The target is a DUF1840 domain-containing protein from Burkholderiaceae: MFTRVIEKEPIMLITFQSTASPDVVMLRDLAQYLLGLVGKRLGERGVIRRDELPGAIGRLEAAISEDVTAQAALEALHRSPGNQRESNHGLSQRAWPFLDMMREARKSDADIIWGL

The starting binder is an antibody Fv: VH: EVQLVESGGGLVQPGGSLRLSCAASGLTLSDYQMRWVRQAPGKGLEWVSLITSDGSTGYADSVKGRFIISRHNSKNILYLQMNSLRAEDTAVYFCARALGSGALGVWGQGTAVTVSA VL: DIQLTQSPSFLSASVGDRVTITCRASQGIRGFLAWYQQKPGRAPKLLIYAAAILQSGVPSRFSGSGSGTVFTLTISSLQPEDFATYYCQQNLKKPGTFGQGTKLEIK

The predicted pose of the binder on its target:
């Protein structure tokens, strides 16, 4: 590890900012996934405008609900002792800071920005 | 198409009053944060006042207690009541609509106010 | 209040030049900075918001960068219509203060 740190590709962190809340920082892959769910592309920089937030929140909430439903169905099929339940908190837990940011931004009539 | 048109500027004596109007078309004023910004002759831009979508107001210290921002929702007009005017209030006054980031994305062309004896 | 200082206050350049204008904030403003262009007798026009996001209809030769306390506006190849005064504005805290302006003139 130490001999490759200098040449290793940097870990891509994406910082989302809004005047309504503290920054939300996440890995690029998660940011790209969450933005895709709300109909946005990550790009070098971007914005979720205040007027887009109700739709974006609805899309993310729906995706979380669908994820929970699918995991509950898998649990119903895998009731034997060997099955794991670690994914019960999958998308909901990973998305929560971003969803919370969107809800606060909507309440305060603020945009969400990234790519700085 | 969004448009903001200011009116009500003119010549006034120190201590006098004026009411500026900003008529909006293509947007509903009560959905946005609105601002008044002024520019004295040959000078830079100076924040004057704001009104948020929920009706909260803010003022620059130099005008607090003398100026009152308001809006008439059904007429879709923003107002700036300017009282106890001083020579240093001489400026072009702009109304503007803020984006959710706070930047001013739409501006009127301005109305001139001159305060002199 | 958050003070914004632009440098330079005055800039002389030729068509085709690359120019950079700097805005320094007296305290951190994260990414909440806007840039405006103003021609004499005209209203300001928004160029850049959120430090680096180009407003719709603004030519791609304009770009912004920076975060925290130091921000730049860059014009990659000056055009005749770019000679104007440029202002920065912080949007993090009320009042949303402006820089003192940078006048860009033809050399």
């Amino acid at each position: 590890m130490f001999t490759r740190v200098i040449e290793k590709e940097p870990i891509m962190l994406i910082t989302f900012q809004s005047t309504a809340s503290p920054d939300v920082v996440m890995l690029r892959d998660l940011a790209q996934y969450l933005l895709g769910l709300v109909g946005k592309r990550l790009g070098e920089r971007g914005v979720i405008r205040r007027d887009e937030l109700p739709g974006a929140i609805g899309r993310l909430e729906a995706a979380i609900s669908e994820d929970v439903t699918a995991q509950a169905a898998l649990e119903a099929l895998h009731r034997s002792p060997g099955n794991q339940r670690e994914s019960n908190h999958g998308l909901s837990q990973r998305a929560w800071p971003f969803l919370d940011m969107m809800r606060e931004a909507r309440k305060s009539d603020a945009d969400i920005i990234w790519g700085l | 198409e969004v448009q903001l048109v200011e009116s009500g500027g003119g010549l006034v004596q120190p201590g006098g009053s004026l009411r500026l109007s900003c008529a909006a078309s293509g947007l509903t004023l009560s959905d946005y944060q609105m601002r008044w910004v002024r520019q004295a002759p040959g000078k830079g831009l100076e924040w004057v006042s704001l009104i948020t979508s929920d009706g909260s107001t803010g003022y620059a210290d130099s005008v607090k207690g003398r100026f009152i921002i308001s809006r008439h929702n059904s007429k879709n007009i923003l107002y700036l009541q300017m009282n106890s005017l001083r020579a240093e209030d001489t400026a072009v006054y702009f109304c503007a609509r803020a984006l959710g980031s706070g930047a001013l994305g739409v501006w009127g062309q301005g109305t001139a106010v001159t305060v002199s004896a | 209040d958050i003070q914004l200082t632009q440098s330079p206050s005055f800039l002389s350049a030729s068509v085709g030049d690359r120019v950079t204008i700097t805005c320094r904030a007296s305290q951190g403003i994260r990414g909440f900075l806007a840039w405006y262009q103003q021609k004499p007798g005209r209203a300001p026009k928004l160029l850049i918001y959120a430090a680096a996001i180009l407003q719709s209809g603004v030519p791609s030769r304009f770009s912004g960068s920076g975060s925290g306390t130091v921000f730049t506006l860059t014009i990659s190849s000056l055009q005749p219509e770019d000679f104007a005064t440029y202002y920065c504005q912080q949007n993090l805290k009320k009042p949303g203060t402006f820089g003192q302006g940078t006048k860009l003139e033809i050399k």

Binder residues carry H: for the heavy chain or L: for the light, target residues have no prefix, and numbering is sequential along each chain. The site comprises Gln17 to Asp23, Arg45 to Val47, Arg50, and the C-terminal stretch from Asp109 to Leu116. It consists mostly of loops and strands, with Arg50 in a helix.

All structures and effects on binding here are computed, and none has been tested experimentally. Each candidate is made from the running best and compared with it.

## Candidate 1

Does L:R30I improve predicted binding? No, it makes it far worse. In CDR-L1, L:Arg30 forms a salt bridge with Asp23 and hydrogen-bonds to the backbone of Ser18 and Ser21. Isoleucine's side chain can do neither, which probably explains why the complex cannot be modeled reliably.

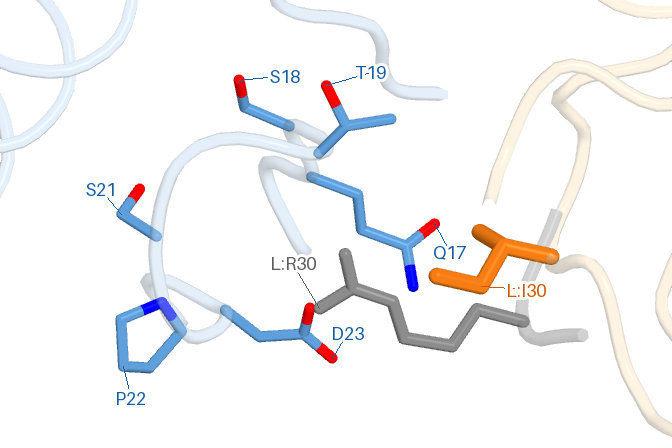
L:R30I beside Ser18, Ser21 and Asp23, with the old side chain gray, the new one orange and target residues blue. Only one of the repeated predictions is pictured each time, with dashes for its possible hydrogen bonds; the discussion ignores those that don't recur across predictions.

## Candidate 2

If the L:F32Y variant were made, would it lose grip? Yes, its predicted grip loosens sharply. L:Phe32, also in CDR-L1, rests against Gln17, Ser18, Thr19 and Ile113. Tyrosine adds only a hydroxyl, yet its binding mode is uncertain, suggesting little room at the ring's tip.

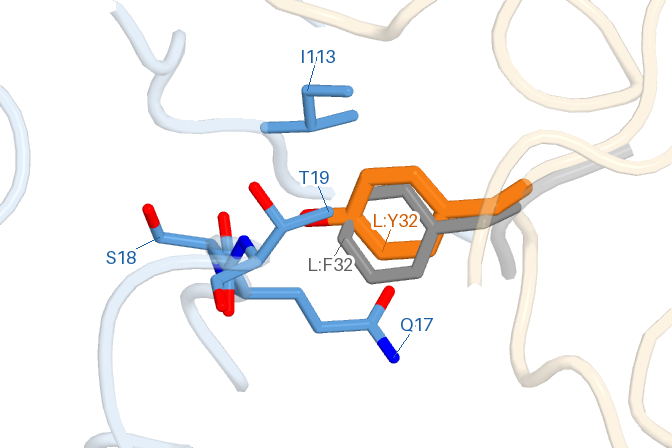
L:F32Y with Gln17, Ser18, Thr19 and Ile113.

## Candidate 3

Do L:Y49G and L:I53L hurt binding? Yes, predicted binding suffers. Framework residue L:Tyr49 only grazes Val47, while L:Ile53 in CDR-L2 lies against Gly46, Val47 and Ile113. No dependable pose emerges. Removing the tyrosine ring may leave the loop unsupported, but the two effects cannot be separated.

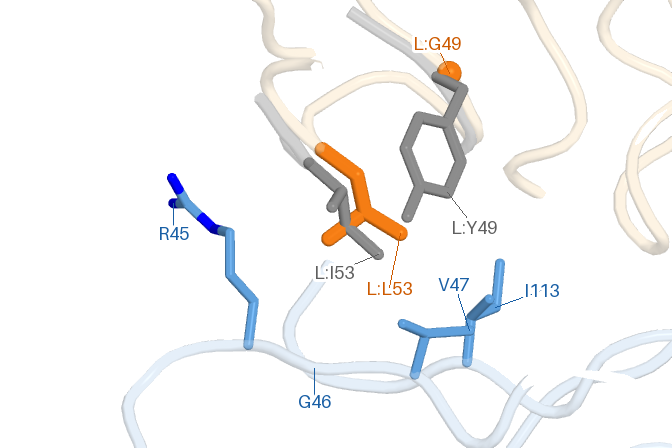
L:Y49G and L:I53L near Gly46, Val47 and Ile113.

## Candidate 4

Would ordering L:A50N give a better binder? No, a far worse one is predicted. The methyl group of L:Ala50, in CDR-L2, meets Ile113. Asparagine is probably too large or too polar for this hydrophobic contact, and the model finds no convincing fit.

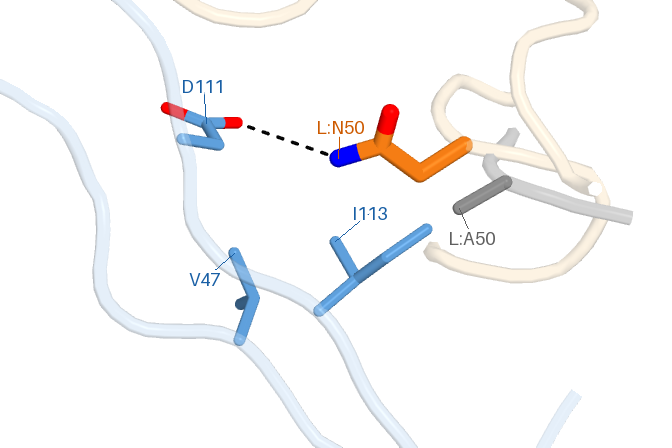
L:A50N near Val47, Asp111 and Ile113.

## Candidate 5

Does pairing L:R30M with L:F32M gain affinity? No, computed affinity falls steeply, and the pose becomes uncertain. Methionine offers neither arginine's charge for Asp23 nor phenylalanine's flat ring for the surface around Ile113. Either loss could be responsible.

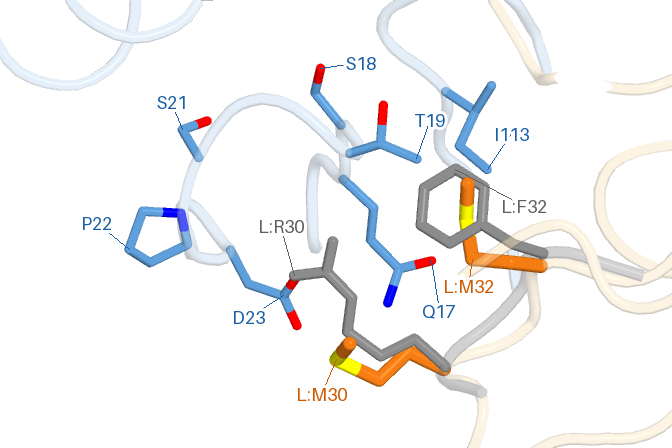
L:R30M and L:F32M laid onto the earlier pose, with Ser18, Asp23 and Ile113.

## Candidate 6

What does L:A51L do to predicted affinity? Nothing meaningful. In CDR-L2, L:Ala51 hardly reaches Leu116, whereas leucine settles against it. Elsewhere, H:Gly100 gains a backbone hydrogen bond to Asp111 and L:Arg30 gains one to Gln17, but L:Ile53 loses contact with Gly46. These changes bring no net benefit, so the starting design remains the running best.

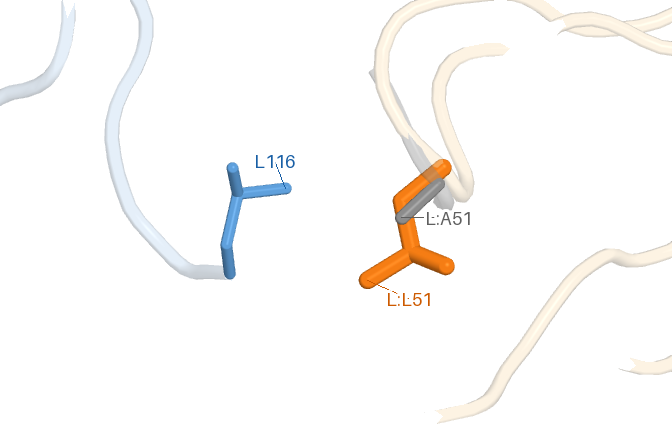
L:A51L beside Leu116.

## Candidate 7

Does H:S53K improve predicted binding? Yes, and it joins the running best. H:Ser53 in CDR-H2 just brushes Asp109. The lysine lies close to Arg50, a like charge that would normally repel it. Attraction to Asp109 is conceivable, but no salt bridge appears, so the contacts leave the gain unexplained.

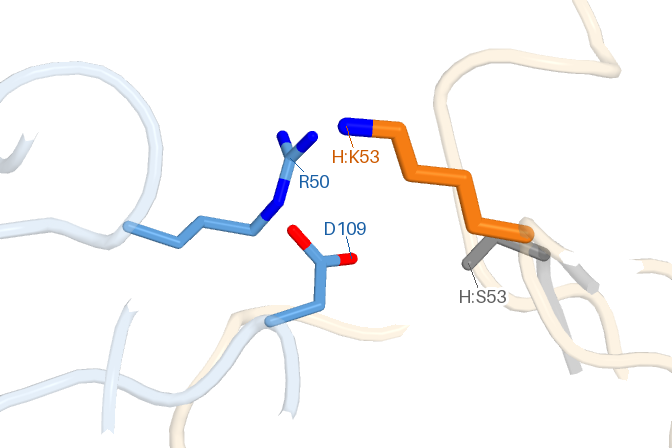
H:S53K with Arg50 and Asp109.

## Candidate 8

Would a variant with H:S101V and L:R30D lose grip? Yes, its predicted grip weakens greatly. H:Ser101 in CDR-H3 hydrogen-bonds to Asp111 through its backbone, which a branched valine might displace. Aspartate at L:30 would face Asp23 with the same charge. Both could contribute to the lack of a reliable pose.

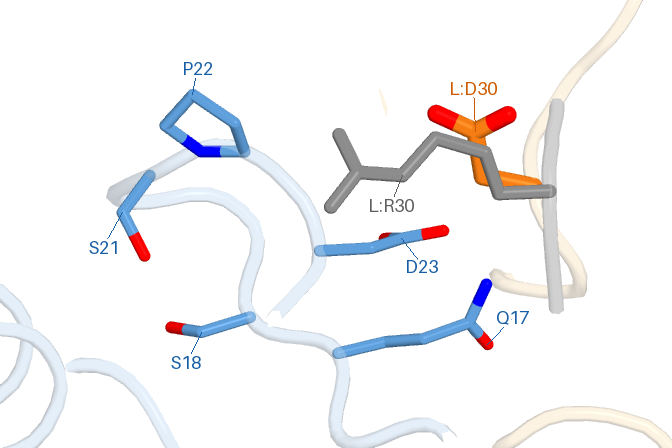
L:R30D laid onto the earlier pose, with Ser18, Ser21 and Asp23.

## Candidate 9

Does L:F32E hurt binding? Yes, severely in the prediction, which yields no trustworthy complex. Glutamate replaces the ring lying on Gln17, Ser18, Thr19 and Ile113 with a charge that is costly to bury. Together with the tyrosine result, this suggests that both shape and nonpolar character matter.

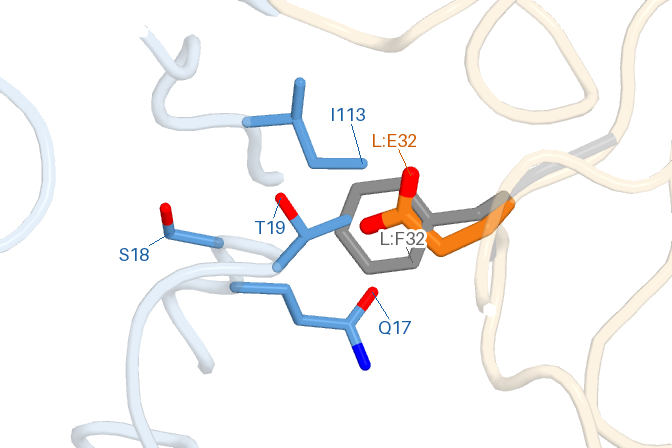
L:F32E laid onto the earlier pose, with Gln17, Ser18, Thr19 and Ile113.

## Candidate 10

Would ordering L:A50D with L:A51D give a better binder? No, the expected binder is much worse. In the running best these alanines touch Ile113 and Leu116, respectively. Adjacent carboxylates probably suit those hydrophobic partners poorly, and the pose is unresolved.

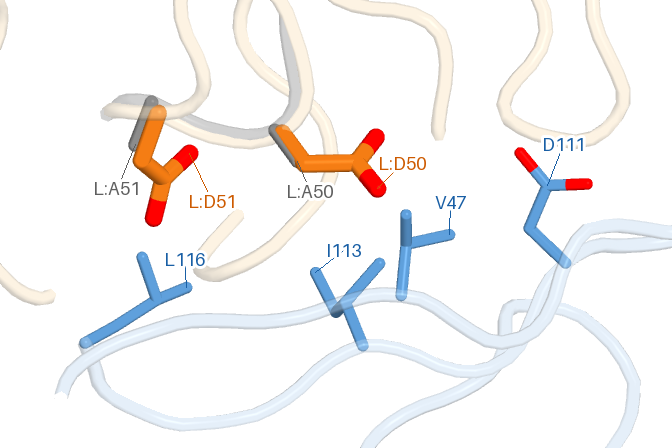
L:A50D and L:A51D laid onto the earlier pose, with Asp111, Ile113 and Leu116.

## Candidate 11

Does combining H:D31N and H:G100L gain affinity? No, predicted affinity drops heavily. The backbone of H:Asp31 in CDR-H1 hydrogen-bonds to Arg50, and that of H:Gly100 in CDR-H3 pairs with the backbone of Asp111. Asparagine removes a favorable charge near Arg50, while leucine may crowd the close backbone approach. With no credible pose, both explanations remain tentative.

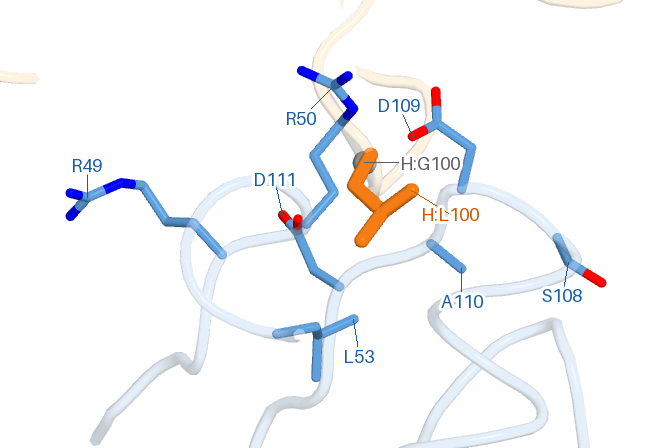
H:G100L laid onto the earlier pose, with Arg50, Asp109, Ala110 and Asp111.

## Candidate 12

What do L:G31S and L:A52S do to affinity? Predicted affinity holds steady, and neither is kept. L:Gly31 in CDR-L1 only skims Gln17, Ile113 and Leu116, while its replacement hydrogen-bonds to Gln17. In CDR-L2, L:Ser52 keeps alanine's contact with Arg45 and adds a hydrogen bond. These bonds may merely replace ones to water.

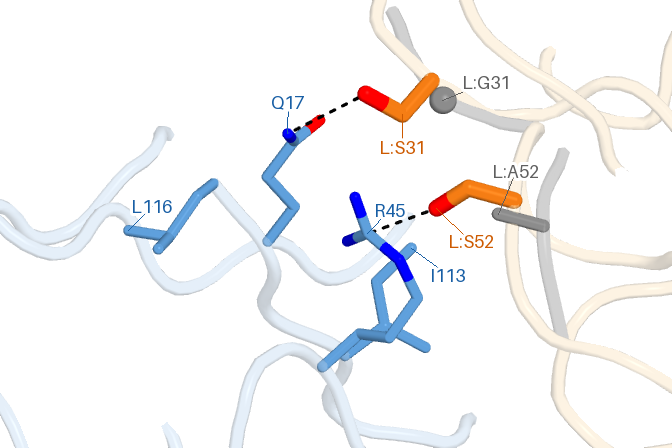
L:G31S and L:A52S with Gln17, Arg45, Ile113 and Leu116.

## Candidate 13

Do L:I53L and L:G96S improve predicted binding? Yes, and both enter the running best. L:Ile53 now touches Gly46 and Val47, and leucine extends that contact to Arg45. Position L:96 in CDR-L3 has no persistent target contact before or after. Leucine's broader coverage is a plausible cause, though serine could act indirectly. The result also points to the loss of L:Tyr49 as the problem in candidate 3.

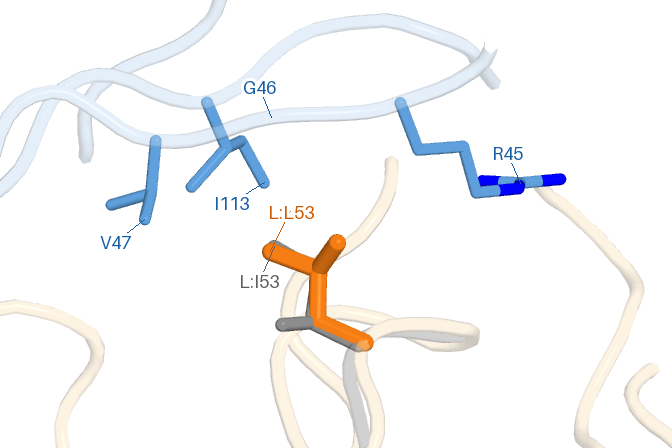
L:I53L with Arg45, Gly46, Val47 and Ile113.

## Candidate 14

Would a variant with H:S101Y and L:L53T lose grip? Yes, its modeled grip loosens drastically, leaving the pose in doubt. Tyrosine adds bulk where the H:Ser101 backbone meets Asp111. Threonine, shorter and more polar than leucine, probably covers less of Arg45, Gly46 and Val47. Neither mutation can be blamed alone.

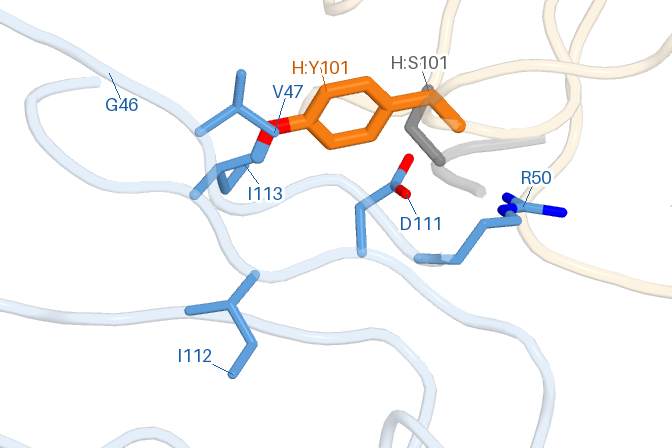
H:S101Y near Val47, Arg50, Asp111 and Ile113.

## Candidate 15

Do L:I29V and L:A52G hurt binding? No, they are predicted to help, and both join the running best. Neither isoleucine nor valine at L:29, in CDR-L1, keeps contact with the target. Glycine at L:52 gives up most of alanine's contact with Arg45. The smaller residues may let the loops settle, but the contacts do not account for the gain.

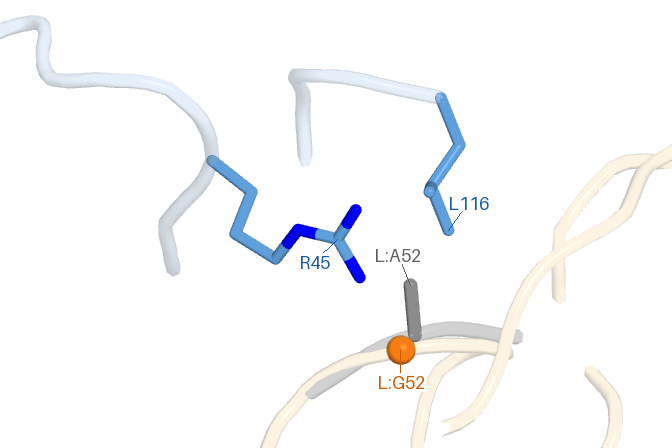
L:A52G near Arg45 and Leu116.

## Candidate 16

Would ordering L:R30I with L:G31S give a better binder? No, a far worse one is expected, with no clear binding mode. L:Gly31 now hydrogen-bonds to Gln17 through its backbone, as serine could too. The likelier cause is losing arginine's bonds to Ser18, Ser21 and Asp23, since L:R30I alone was similarly damaging.

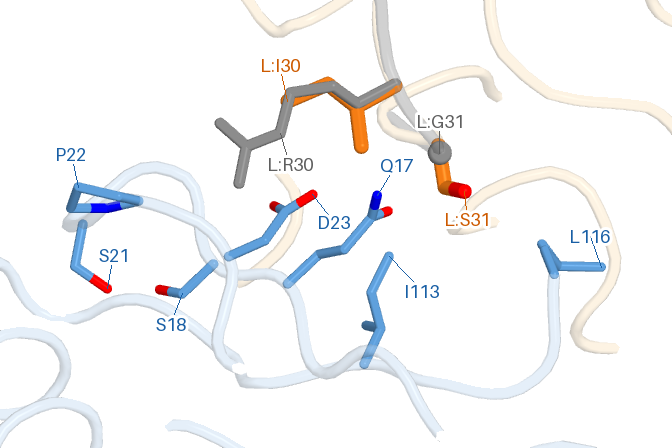
L:R30I and L:G31S laid onto the earlier pose, with Gln17, Ser18, Ser21 and Asp23.

## Candidate 17

Does pairing H:G100Y with L:Y49L gain affinity? No, computed affinity is greatly reduced and the pose is unreliable. Tyrosine at H:100 may obstruct the backbone pairing with Asp111, while leucine at L:49 removes the ring beside Val47. Both positions have changed only alongside other mutations, so their separate roles remain uncertain.

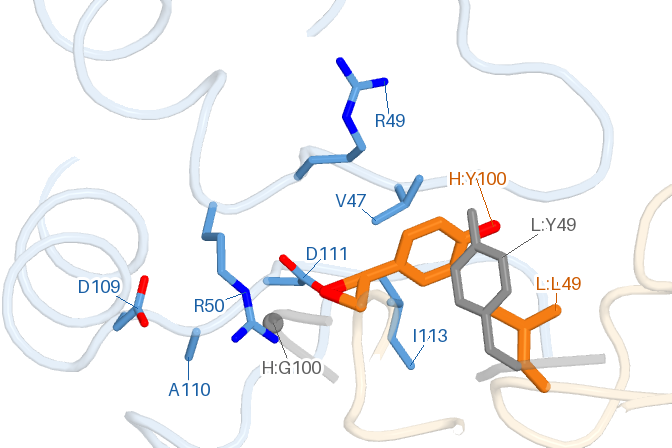
H:G100Y and L:Y49L near Val47, Arg50, Asp111 and Ile113.

## Candidate 18

What do L:G31S and L:L53I do to predicted affinity? They lower it, and neither is kept. Serine retains the backbone hydrogen bond to Gln17 and adds one from its side chain. Isoleucine, however, touches only Gly46, giving up Arg45 and Val47. That lost packing is the likelier cause, consistent with candidate 13.

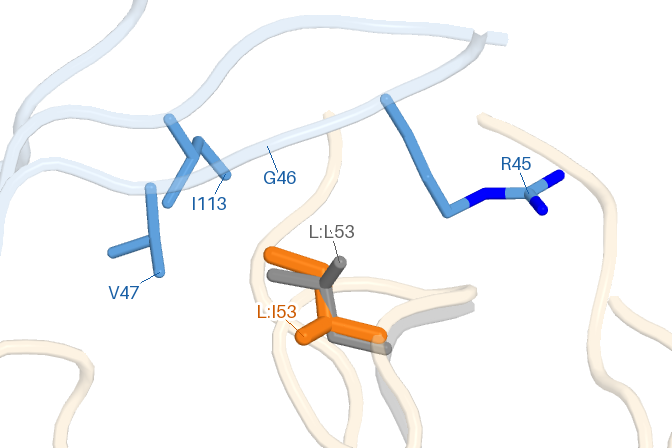
L:L53I with Arg45, Gly46, Val47 and Ile113.

## What the target wants

The overall best is candidate 15, carrying H:S53K, L:I29V, L:A52G, L:I53L and L:G96S. Its predicted binding is far better than the starting design's, with moderate confidence in the modeled interface.

Its sequence is: VH: EVQLVESGGGLVQPGGSLRLSCAASGLTLSDYQMRWVRQAPGKGLEWVSLITKDGSTGYADSVKGRFIISRHNSKNILYLQMNSLRAEDTAVYFCARALGSGALGVWGQGTAVTVSA VL: DIQLTQSPSFLSASVGDRVTITCRASQGVRGFLAWYQQKPGRAPKLLIYAAGLLQSGVPSRFSGSGSGTVFTLTISSLQPEDFATYYCQQNLKKPSTFGQGTKLEIK

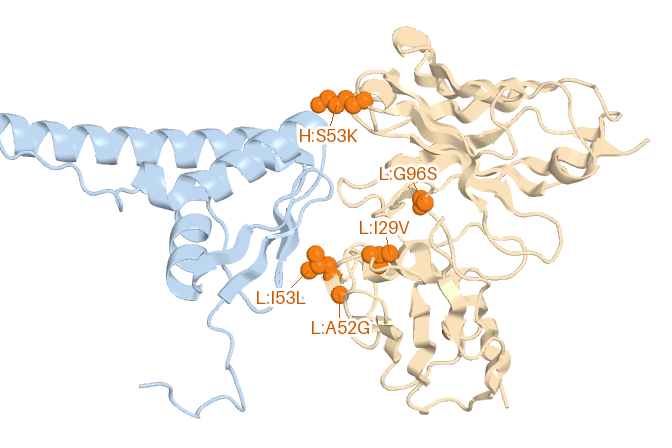
The final complex, with the target pale blue, the binder pale orange and side chains that differ from the start as orange spheres.

On the light chain, the predictions favor arginine at L:30 for Asp23 and the neighboring backbone, phenylalanine at L:32 against Gln17 to Thr19 and Ile113, and a small nonpolar residue at L:50. Leucine appears best suited to span Arg45 to Val47 from L:53, and L:Tyr49 seems worth retaining.

On the heavy chain, they favor keeping H:Gly100 and H:Ser101 small so their backbones can reach Asp111, and preserving H:Asp31 and H:Tyr32 beside Arg50. This advice is less certain, since the first three changed only in pairs and H:Tyr32 never changed. Lysine at H:53 is favored for unclear reasons, as is the pairing of L:Val29 with L:Gly52.

The predictions argue against added polarity or charge facing Ile113, removing the positive charge beside Asp23, and bulk near Asp111. Extra contacts from L:31, L:51 and L:52 bring no evident gain in predicted affinity.